Designing a nanobody against an AMP-binding enzyme C-terminal domain-containing protein

Target sequence: MTSRKKDLLIINGRNHDPQTVEWAAAEVPGLRKGNVVAFTRPGRTTEEVVIVAELRGGHAATVARQVRGHIQTKLSLPVAEVLLLVPGELPKTSSGKVRRSRTRQHYLEGTLHGGVLQAK

Starting nanobody, numbered sequentially like the target: QVQLQESGGGLVQPGGSLRLSCAASGRTINTVSMSWFRQAPGKEREFVATAIVEGGSLFYADSVQGRFTVSRDNAKNTVYLQMNSLKPEDTAVYYCAILIEYPGGGDEKYWGQGTQVTVSS

Co-folded model of the target and the binder:
């Protein structure tokens, strides 16, 4: 089983495994592999995809644009926002695994600002 | 053991300058990303600047862009934050941080003790 039903990103009638989106985004040079999360936020008419990742190299605006474009091209999946963080700022378990649900919670509460680089 | 020691904080008038230092021991810094954060009373910690070692990229928060500059001195195992044109809203405790990445997964983040910067007339 690739993902639990509650973890799926359902956009335009298509199911997307968040891991598939996260792995595809990590192909963009400049991101820390294994430090990318994908989730949805409420939009005006539909759920919208948000990607949060740790930046390891390159320029933030350029990398964010490349992530958005890569996911659109590879998965036909619009990305509403790409947020880039200073390395190590994604919420993680004690074992070092990224916490998708916690990251989404912080994003919705507006509490990621302490580690956010300027991104689009 | 990795340890970080900030210094160079103090009281300065608006428009003044300060140079913060973050000296590292227990690890060379020329192969890791180093970052500056700050925390004002009653506020959440916020990003200030980072020097990403891969590619030499420097990032600054919008509020400090053009006024602050990060640099490294690998011989002294030290990173600096040059702060010019200081404003009262720059008043905060400034922290440096590094992230150690391990090949088998897992990260360790190290923080300094912080140094107080106060900008007041």
């Amino acid at each position: 089983m690739t993902s639990r039903k509650k973890d799926l990103l359902i956009i335009n009638g298509r199911n997307h495994d968040p891991q598939t989106v996260e792995w595809a985004a990590a192909e963009v040079p400049g991101l820390r592999k294994g430090n990318v999360v994908a989730f949805t936020r409420p939009g005006r008419t539909t759920e919208e995809v948000v990607i949060v990742a740790e930046l390891r190299g390159g320029h933030a605006a350029t990398v964010a644009r490349q992530v958005r474009g890569h996911i659109q091209t590879k998965l036909s999946l619009p990305v509403a926002e790409v947020l880039l963080l200073v390395p190590g700022e994604l919420p993680k378990t004690s074992s070092g695994k990224v916490r998708r649900s916690r990251t989404r919670q912080h994003y919705l509460e507006g509490t990621l600002h302490g580690g956010v680089l300027q991104a689009k | 053991q990795v340890q970080l020691q900030e210094s160079g904080g103090g009281l300065v008038q608006p428009g003044g300058s300060l140079r913060l230092s973050c000296a590292a021991s227990g690890r060379t810094i020329n192969t890791v990303s180093m970052s500056w954060f700050r925390q004002a009373p009653g506020k959440e910690r916020e990003f200030v600047a980072t020097a990403i070692v891969e590619g030499g990229s420097l990032f600054y928060a919008d509020s400090v862009q053009g006024r602050f500059t990060v640099s490294r001195d690998n011989a002294k195992n030290t990173v600096y934050l040059q702060m010019n044109s200081l404003k009262p809203e720059d008043t905060a405790v400034y922290y440096c941080a590094i992230l150690i990445e391990y090949p088998g997964g897992g990260d360790e983040k190290y923080w300094g003790q912080g140094t107080q910067v106060t900008v007041s007339s």

All structures and binding effects here come from computation, and none was measured.

So if I introduce I52->P and K109->Y into the starting design, our first reference, does predicted binding go down?

Result: Yes, it drops sharply, and both are discarded. In the reference, I52 in CDR2 rests against the target's R56 and P87, and K109 in CDR3 forms a salt bridge with its E89. Proline can distort a backbone and tyrosine has no positive charge, but the variant cannot be placed reliably, so either could be responsible.

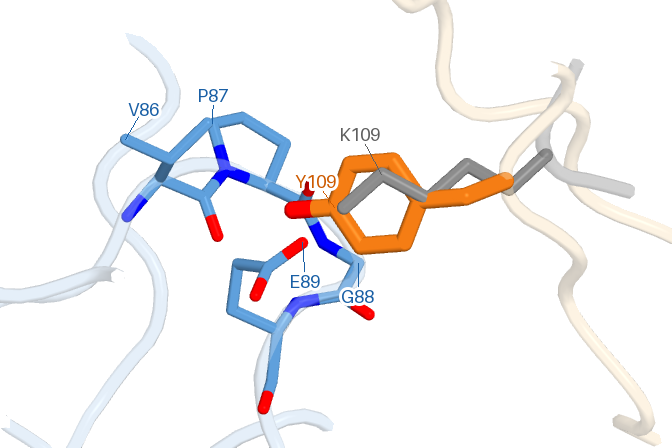
K109->Y overlaid on the reference pose near target V86 to E89, with the old side chain gray, the new one orange and target residues blue. In every panel, a dashed line is a polar contact in that particular model; the discussion ignores those that don't recur across predictions.

Does pairing L99->F with K109->Y damage binding to the target?

Result: It does; predicted binding suffers greatly, and the reference stays. L99 in CDR3 lies against the target's P87 and G88, where a phenyl ring may be too bulky. However, the lysine that pairs with target E89 is also gone, and the variant has no dependable pose to examine.

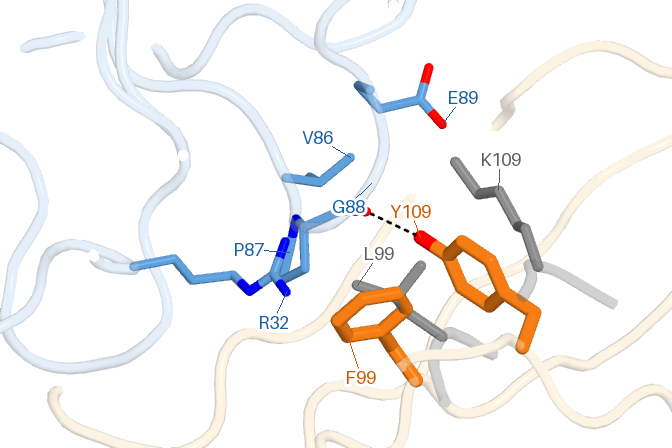
L99->F and K109->Y near target R32, P87, G88 and E89.

Is binding lower or higher after K109->H alone?

Result: Lower, by prediction, so lysine stays. Again the binding pose is uncertain. Histidine is shorter than lysine and mostly uncharged at neutral pH, which suggests that the target's E89 needs a long, positive partner.

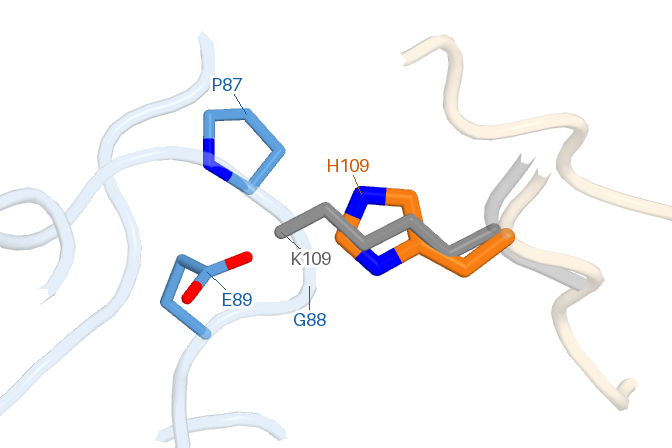
K109->H near target P87, G88 and E89.

What about F59->Y in CDR2: is it worth it?

Result: Probably, yes. A gain in binding is predicted, and this becomes the reference. F59 touches the target's L55, H59, A60 and L117. Tyrosine keeps all but H59 and adds a hydrogen bond to the backbone of target G58, while the binder's S57 loses its own bond there. A ring with a polar group seems to suit this mix of greasy side chains and exposed backbone.

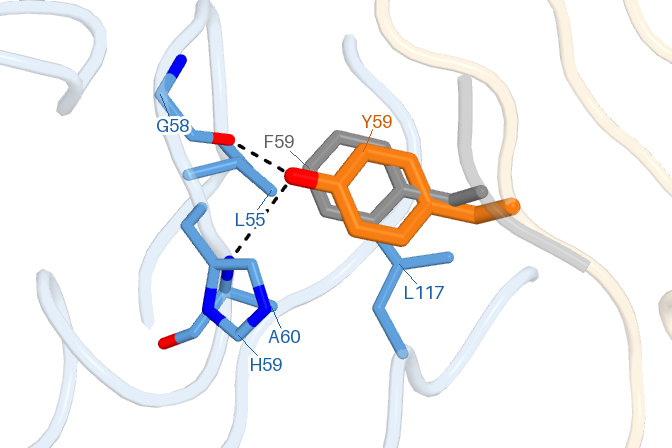
F59->Y among target L55, G58, H59, A60 and L117.

If I now introduce Y59->H, does predicted binding go down?

Result: No, it holds steady, and tyrosine stays for now. Histidine gives up target L55, keeps A60 and L117, and hydrogen bonds to the backbone of A60 instead of G58. The binder's residues 52 to 54 also gain contacts with target R56 and G57. One polar ring can apparently stand in for another.

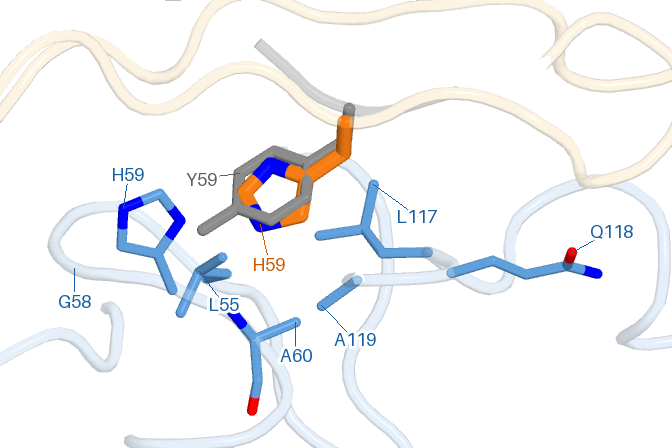
Y59->H among target L55, G58, A60 and L117.

Does L99->V damage binding?

Result: It doesn't; predicted binding is stable, and the reference is unchanged. The shorter valine still touches target P87 but no longer G88. Elsewhere, the binder's E54 loses its salt bridge to target R56 and gains a backbone hydrogen bond with G58. Such shifts may offset one another.

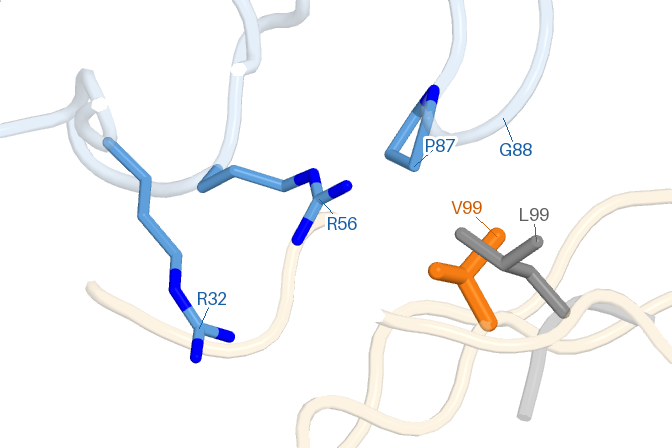
L99->V near target R32, R56, P87 and G88.

Is binding lower or higher after I52->W with D107->T?

Result: Much lower in the prediction, so neither is kept. I52 sits against target R56, while D107 in CDR3 forms salt bridges with target R32 and K92, despite a like charge nearby at target E54. Tryptophan could crowd the first site, and threonine removes the charge from the second. No trustworthy pose emerges to separate these explanations.

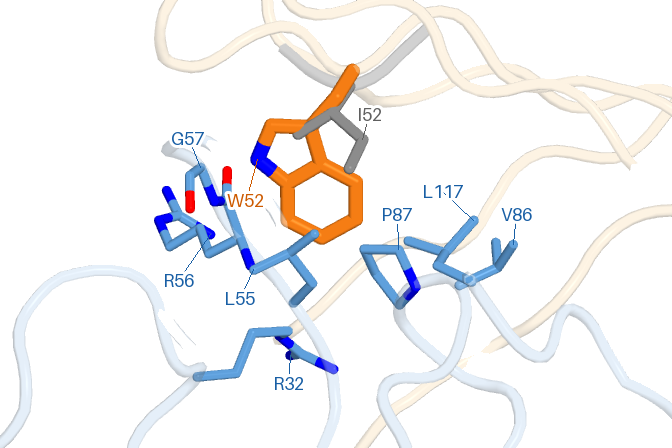
I52->W overlaid on the reference pose near target L55, R56 and P87.

Would E54->D in CDR2 be worth making?

Result: Probably not; binding is predicted to fall, so glutamate stays. Aspartate preserves the salt bridge to target R56 and even nestles against that residue, so the contacts do not explain the loss. Keeping a charge while shortening its side chain is not always harmless.

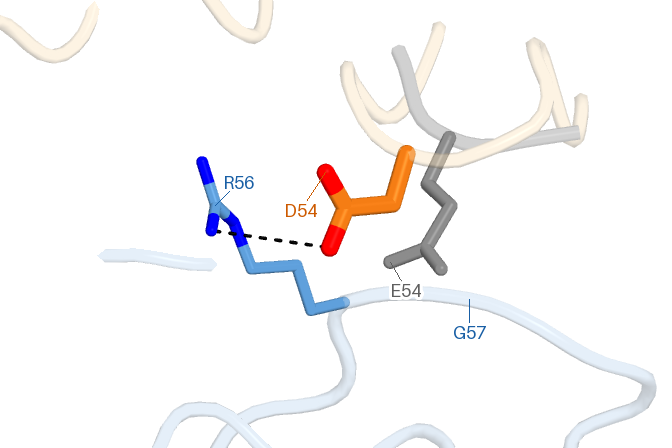
E54->D beside target R56 and G57.

So if I introduce I29->F in CDR1, does predicted binding go down?

Result: No, it goes up, and this becomes the reference. Neither residue touches the target consistently, and the only change at the interface is that the binder's E101 stops lying against target R32. The contacts offer no reason for the gain, though phenylalanine might help shape the loop from within.

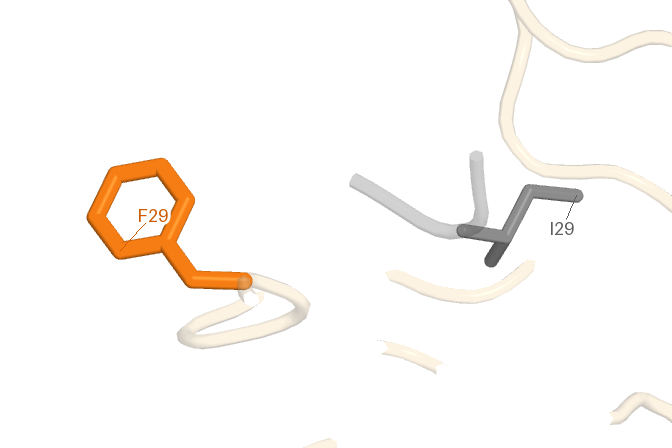
I29->F, with the old binder overlaid on the new pose and no target residue near enough to draw.

Do L99->W and D107->W together damage binding?

Result: They do; predicted binding suffers badly, and both are dropped. The reference has leucine against target P87 and G88 and aspartate paired with target R32 and K92. The variant finds no reliable placement. Added bulk, lost charge or both could be the cause.

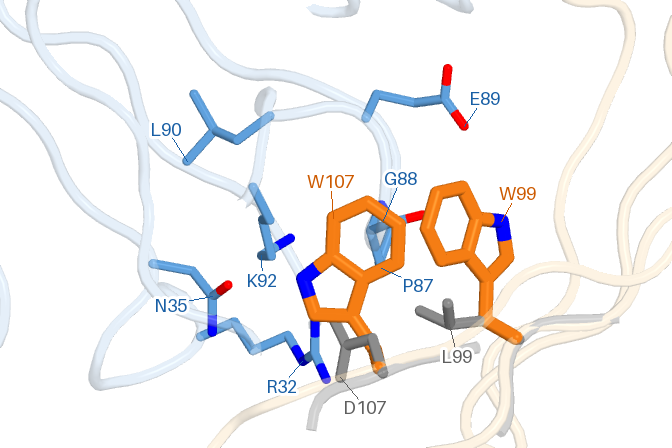
L99->W and D107->W overlaid on the reference pose near target R32, P87, G88 and K92.

Is binding lower or higher after T31->I in CDR1 together with Y59->H?

Result: Higher, by prediction, and both join the reference. Residue 31 makes no lasting target contact in either form. Tyrosine touches target L55, G57 and L117 and bonds to the G57 and G58 backbone; histidine touches target H59 and L117 and bonds to the A60 backbone. The binder's V32 and S33 now meet target P87, and T50 meets L117, although D107 loses its bridge to K92. The added packing may explain the gain. Y59->H alone was neutral, but that was before I29->F, so neither substitution can take sole credit.

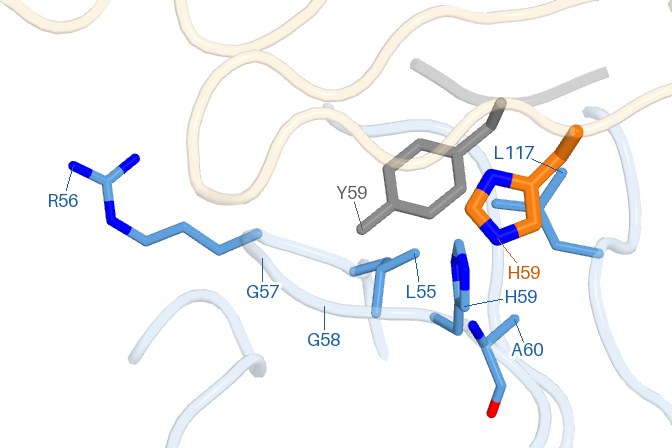
Y59->H among target G57, G58, H59, A60 and L117.

And S35->L in CDR1, is that worth it?

Result: Probably not; a steep fall in binding is predicted, so serine stays. Both residues only graze target V86. Meanwhile the binder's S33, T50 and S57 lose their contacts with target P87, L117 and H59, respectively. Leucine may displace its neighbours while adding nothing itself.

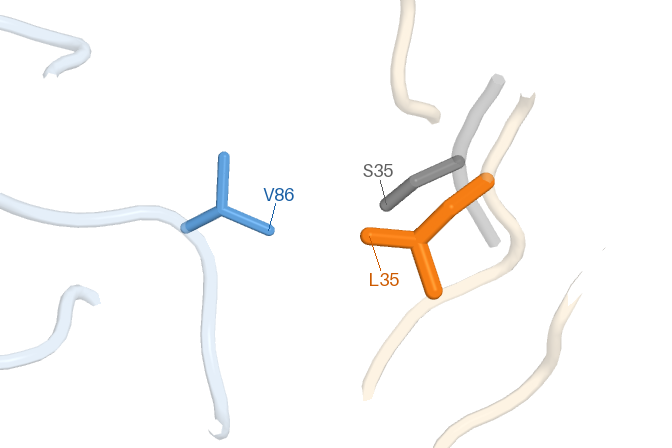
S35->L near target V86.

If I introduce H59->V in the binder, does predicted binding go down?

Result: Yes, it drops a long way, and histidine stays. Valine merely brushes target L55, giving up the contacts with target H59 and L117 and the hydrogen bond to A60. The binder's T50 and I52 lose contacts too. A short, nonpolar side chain probably cannot span this patch as a ring does.

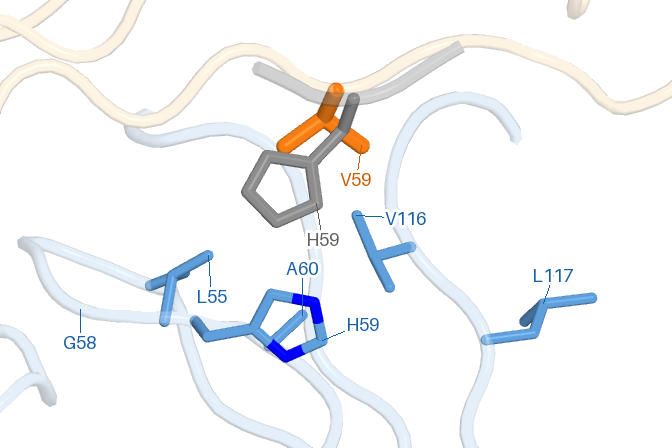
Binder H59->V near target L55, H59, A60 and L117.

Does the binder's H59->F, combined with L99->N, damage binding?

Result: It does; predicted binding suffers heavily, and the reference stands. Phenylalanine touches target L55, A60 and L117 but cannot form the hydrogen bond to A60. Leucine by now reaches target R32, P87 and G88, whereas the polar asparagine reaches only P87. Either loss could matter, and this step cannot apportion them.

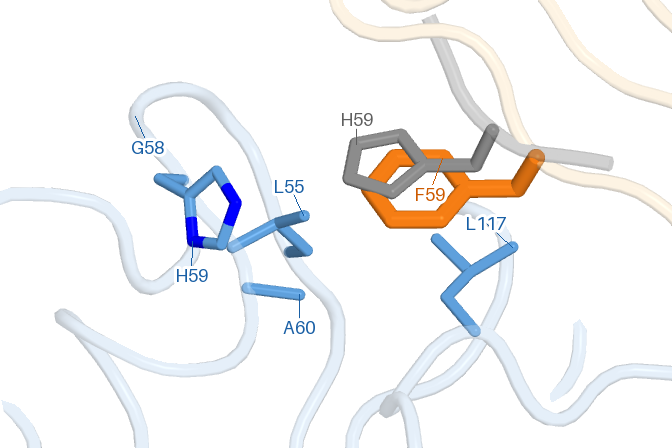
Binder H59->F near target L55, H59, A60 and L117.

Is binding lower or higher after V32->L in CDR1?

Result: Neither; the prediction is essentially the same, and valine stays. Valine touches target R56 and P87, while leucine touches target R32 and P87, and the binder's L99 loses its contact with R32. This looks like an even exchange.

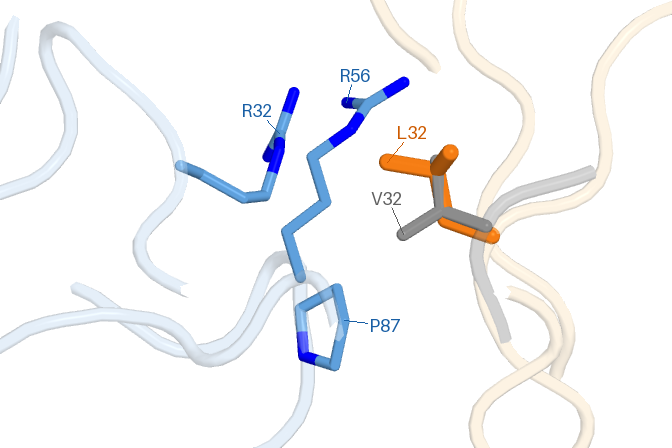
V32->L near target R32, R56 and P87.

Would V32->Y be worth it?

Result: Probably not; weaker binding is predicted, and it is set aside. Tyrosine reaches target R32 and P87 just as leucine did, but the binder's T50 loses target L117, its E54 loses G57, and its S57 loses the hydrogen bond to G58. Some new contacts form, yet the larger ring seems to unsettle CDR2.

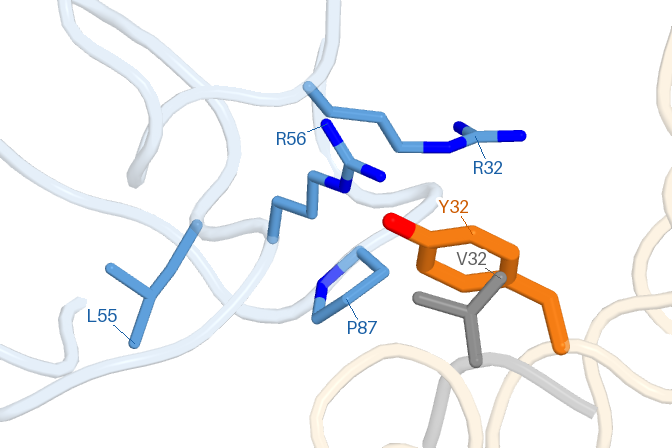
V32->Y near target R32, L55, R56 and P87.

So if I introduce S57->K in CDR2 and E101->N in CDR3, does predicted binding go down?

Result: Yes, it drops steeply, and neither is kept. Serine bonds to the backbone of target G58 and touches target H59; lysine only leans on G58. Glutamate bridges to target R32 and R56, while the neutral asparagine scarcely reaches R32. Losing negative charge beside these arginines is a plausible cause, but neither substitution is tested alone.

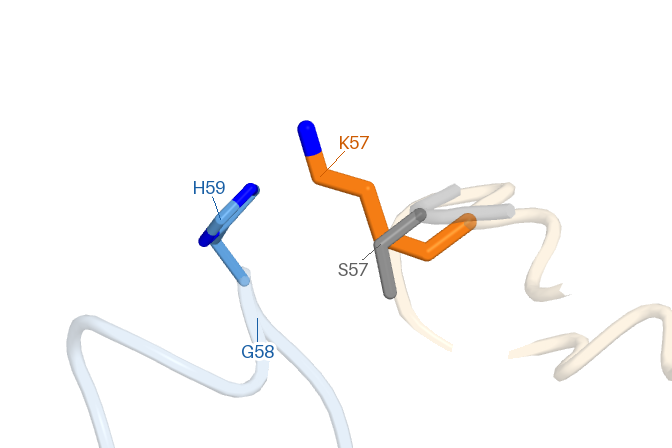
S57->K near target G58 and H59.

Does N30->D in CDR1, together with S57->N, damage binding?

Result: It does; predicted binding suffers, and the reference is unchanged. N30 skims target R56, and aspartate makes no stable contact despite its complementary charge. N57 keeps the bond to the G58 backbone and adds one to target H59, and the binder's R45 gains a salt bridge with target E89. These apparent gains leave the decline unexplained.

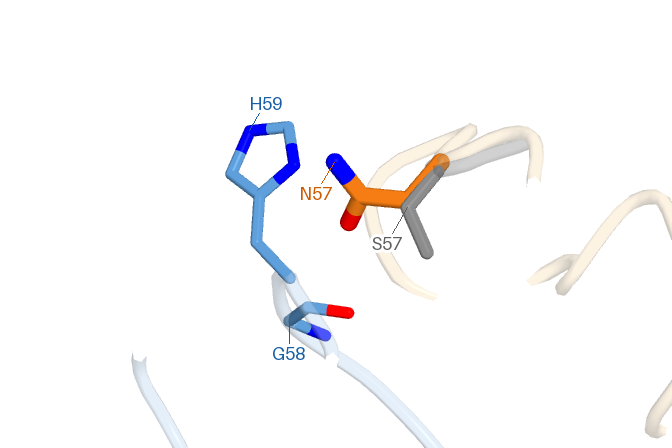
S57->N near target G58 and H59.

The best design overall carries I29->F, T31->I and F59->H. It is predicted to bind far better than the start, with a confidently modelled interface.

Final sequence: QVQLQESGGGLVQPGGSLRLSCAASGRTFNIVSMSWFRQAPGKEREFVATAIVEGGSLHYADSVQGRFTVSRDNAKNTVYLQMNSLKPEDTAVYYCAILIEYPGGGDEKYWGQGTQVTVSS

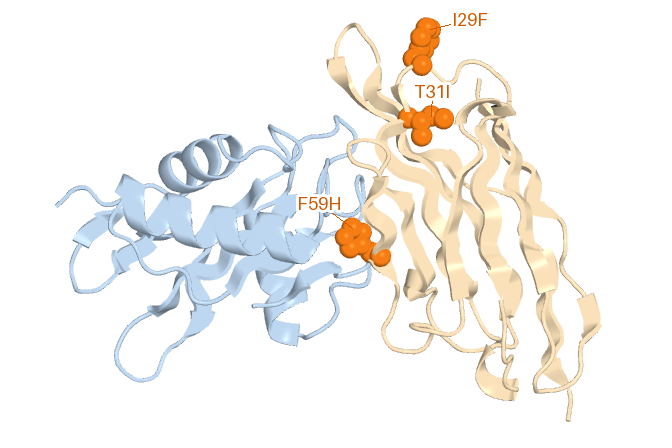
The final complex, with the target pale blue, the binder pale orange and side chains that differ from the start as orange spheres.

For this target, the predictions favor complementary charges around a nonpolar patch. The binder's E54, E101 and D107 face the target's R32 and R56, and its K109 pairs with E89. Every variant that removes one of these charges fares worse, though only K109 is neutralized on its own. At position 54, glutamate is favored over aspartate.

The target's L55, V86, P87 and L117 are covered by the binder's framework residues F37 and F47, along with V32, S33, T50, I52 and L99. Moderate aliphatic side chains are favored at 32 and 99, where valine and leucine perform alike. Position 59 favors a ring that can hydrogen bond to the target's loop backbone, either histidine or tyrosine, with a small serine beside it at 57. Phenylalanine at 29 helps without touching the target, and isoleucine at 31 accompanies a further predicted gain.

The predictions argue against valine at 59, leucine at 35 and tyrosine at 32. They also give reason to be wary of proline or tryptophan at 52 and of aromatic or polar residues at 99, although those appear only alongside other substitutions.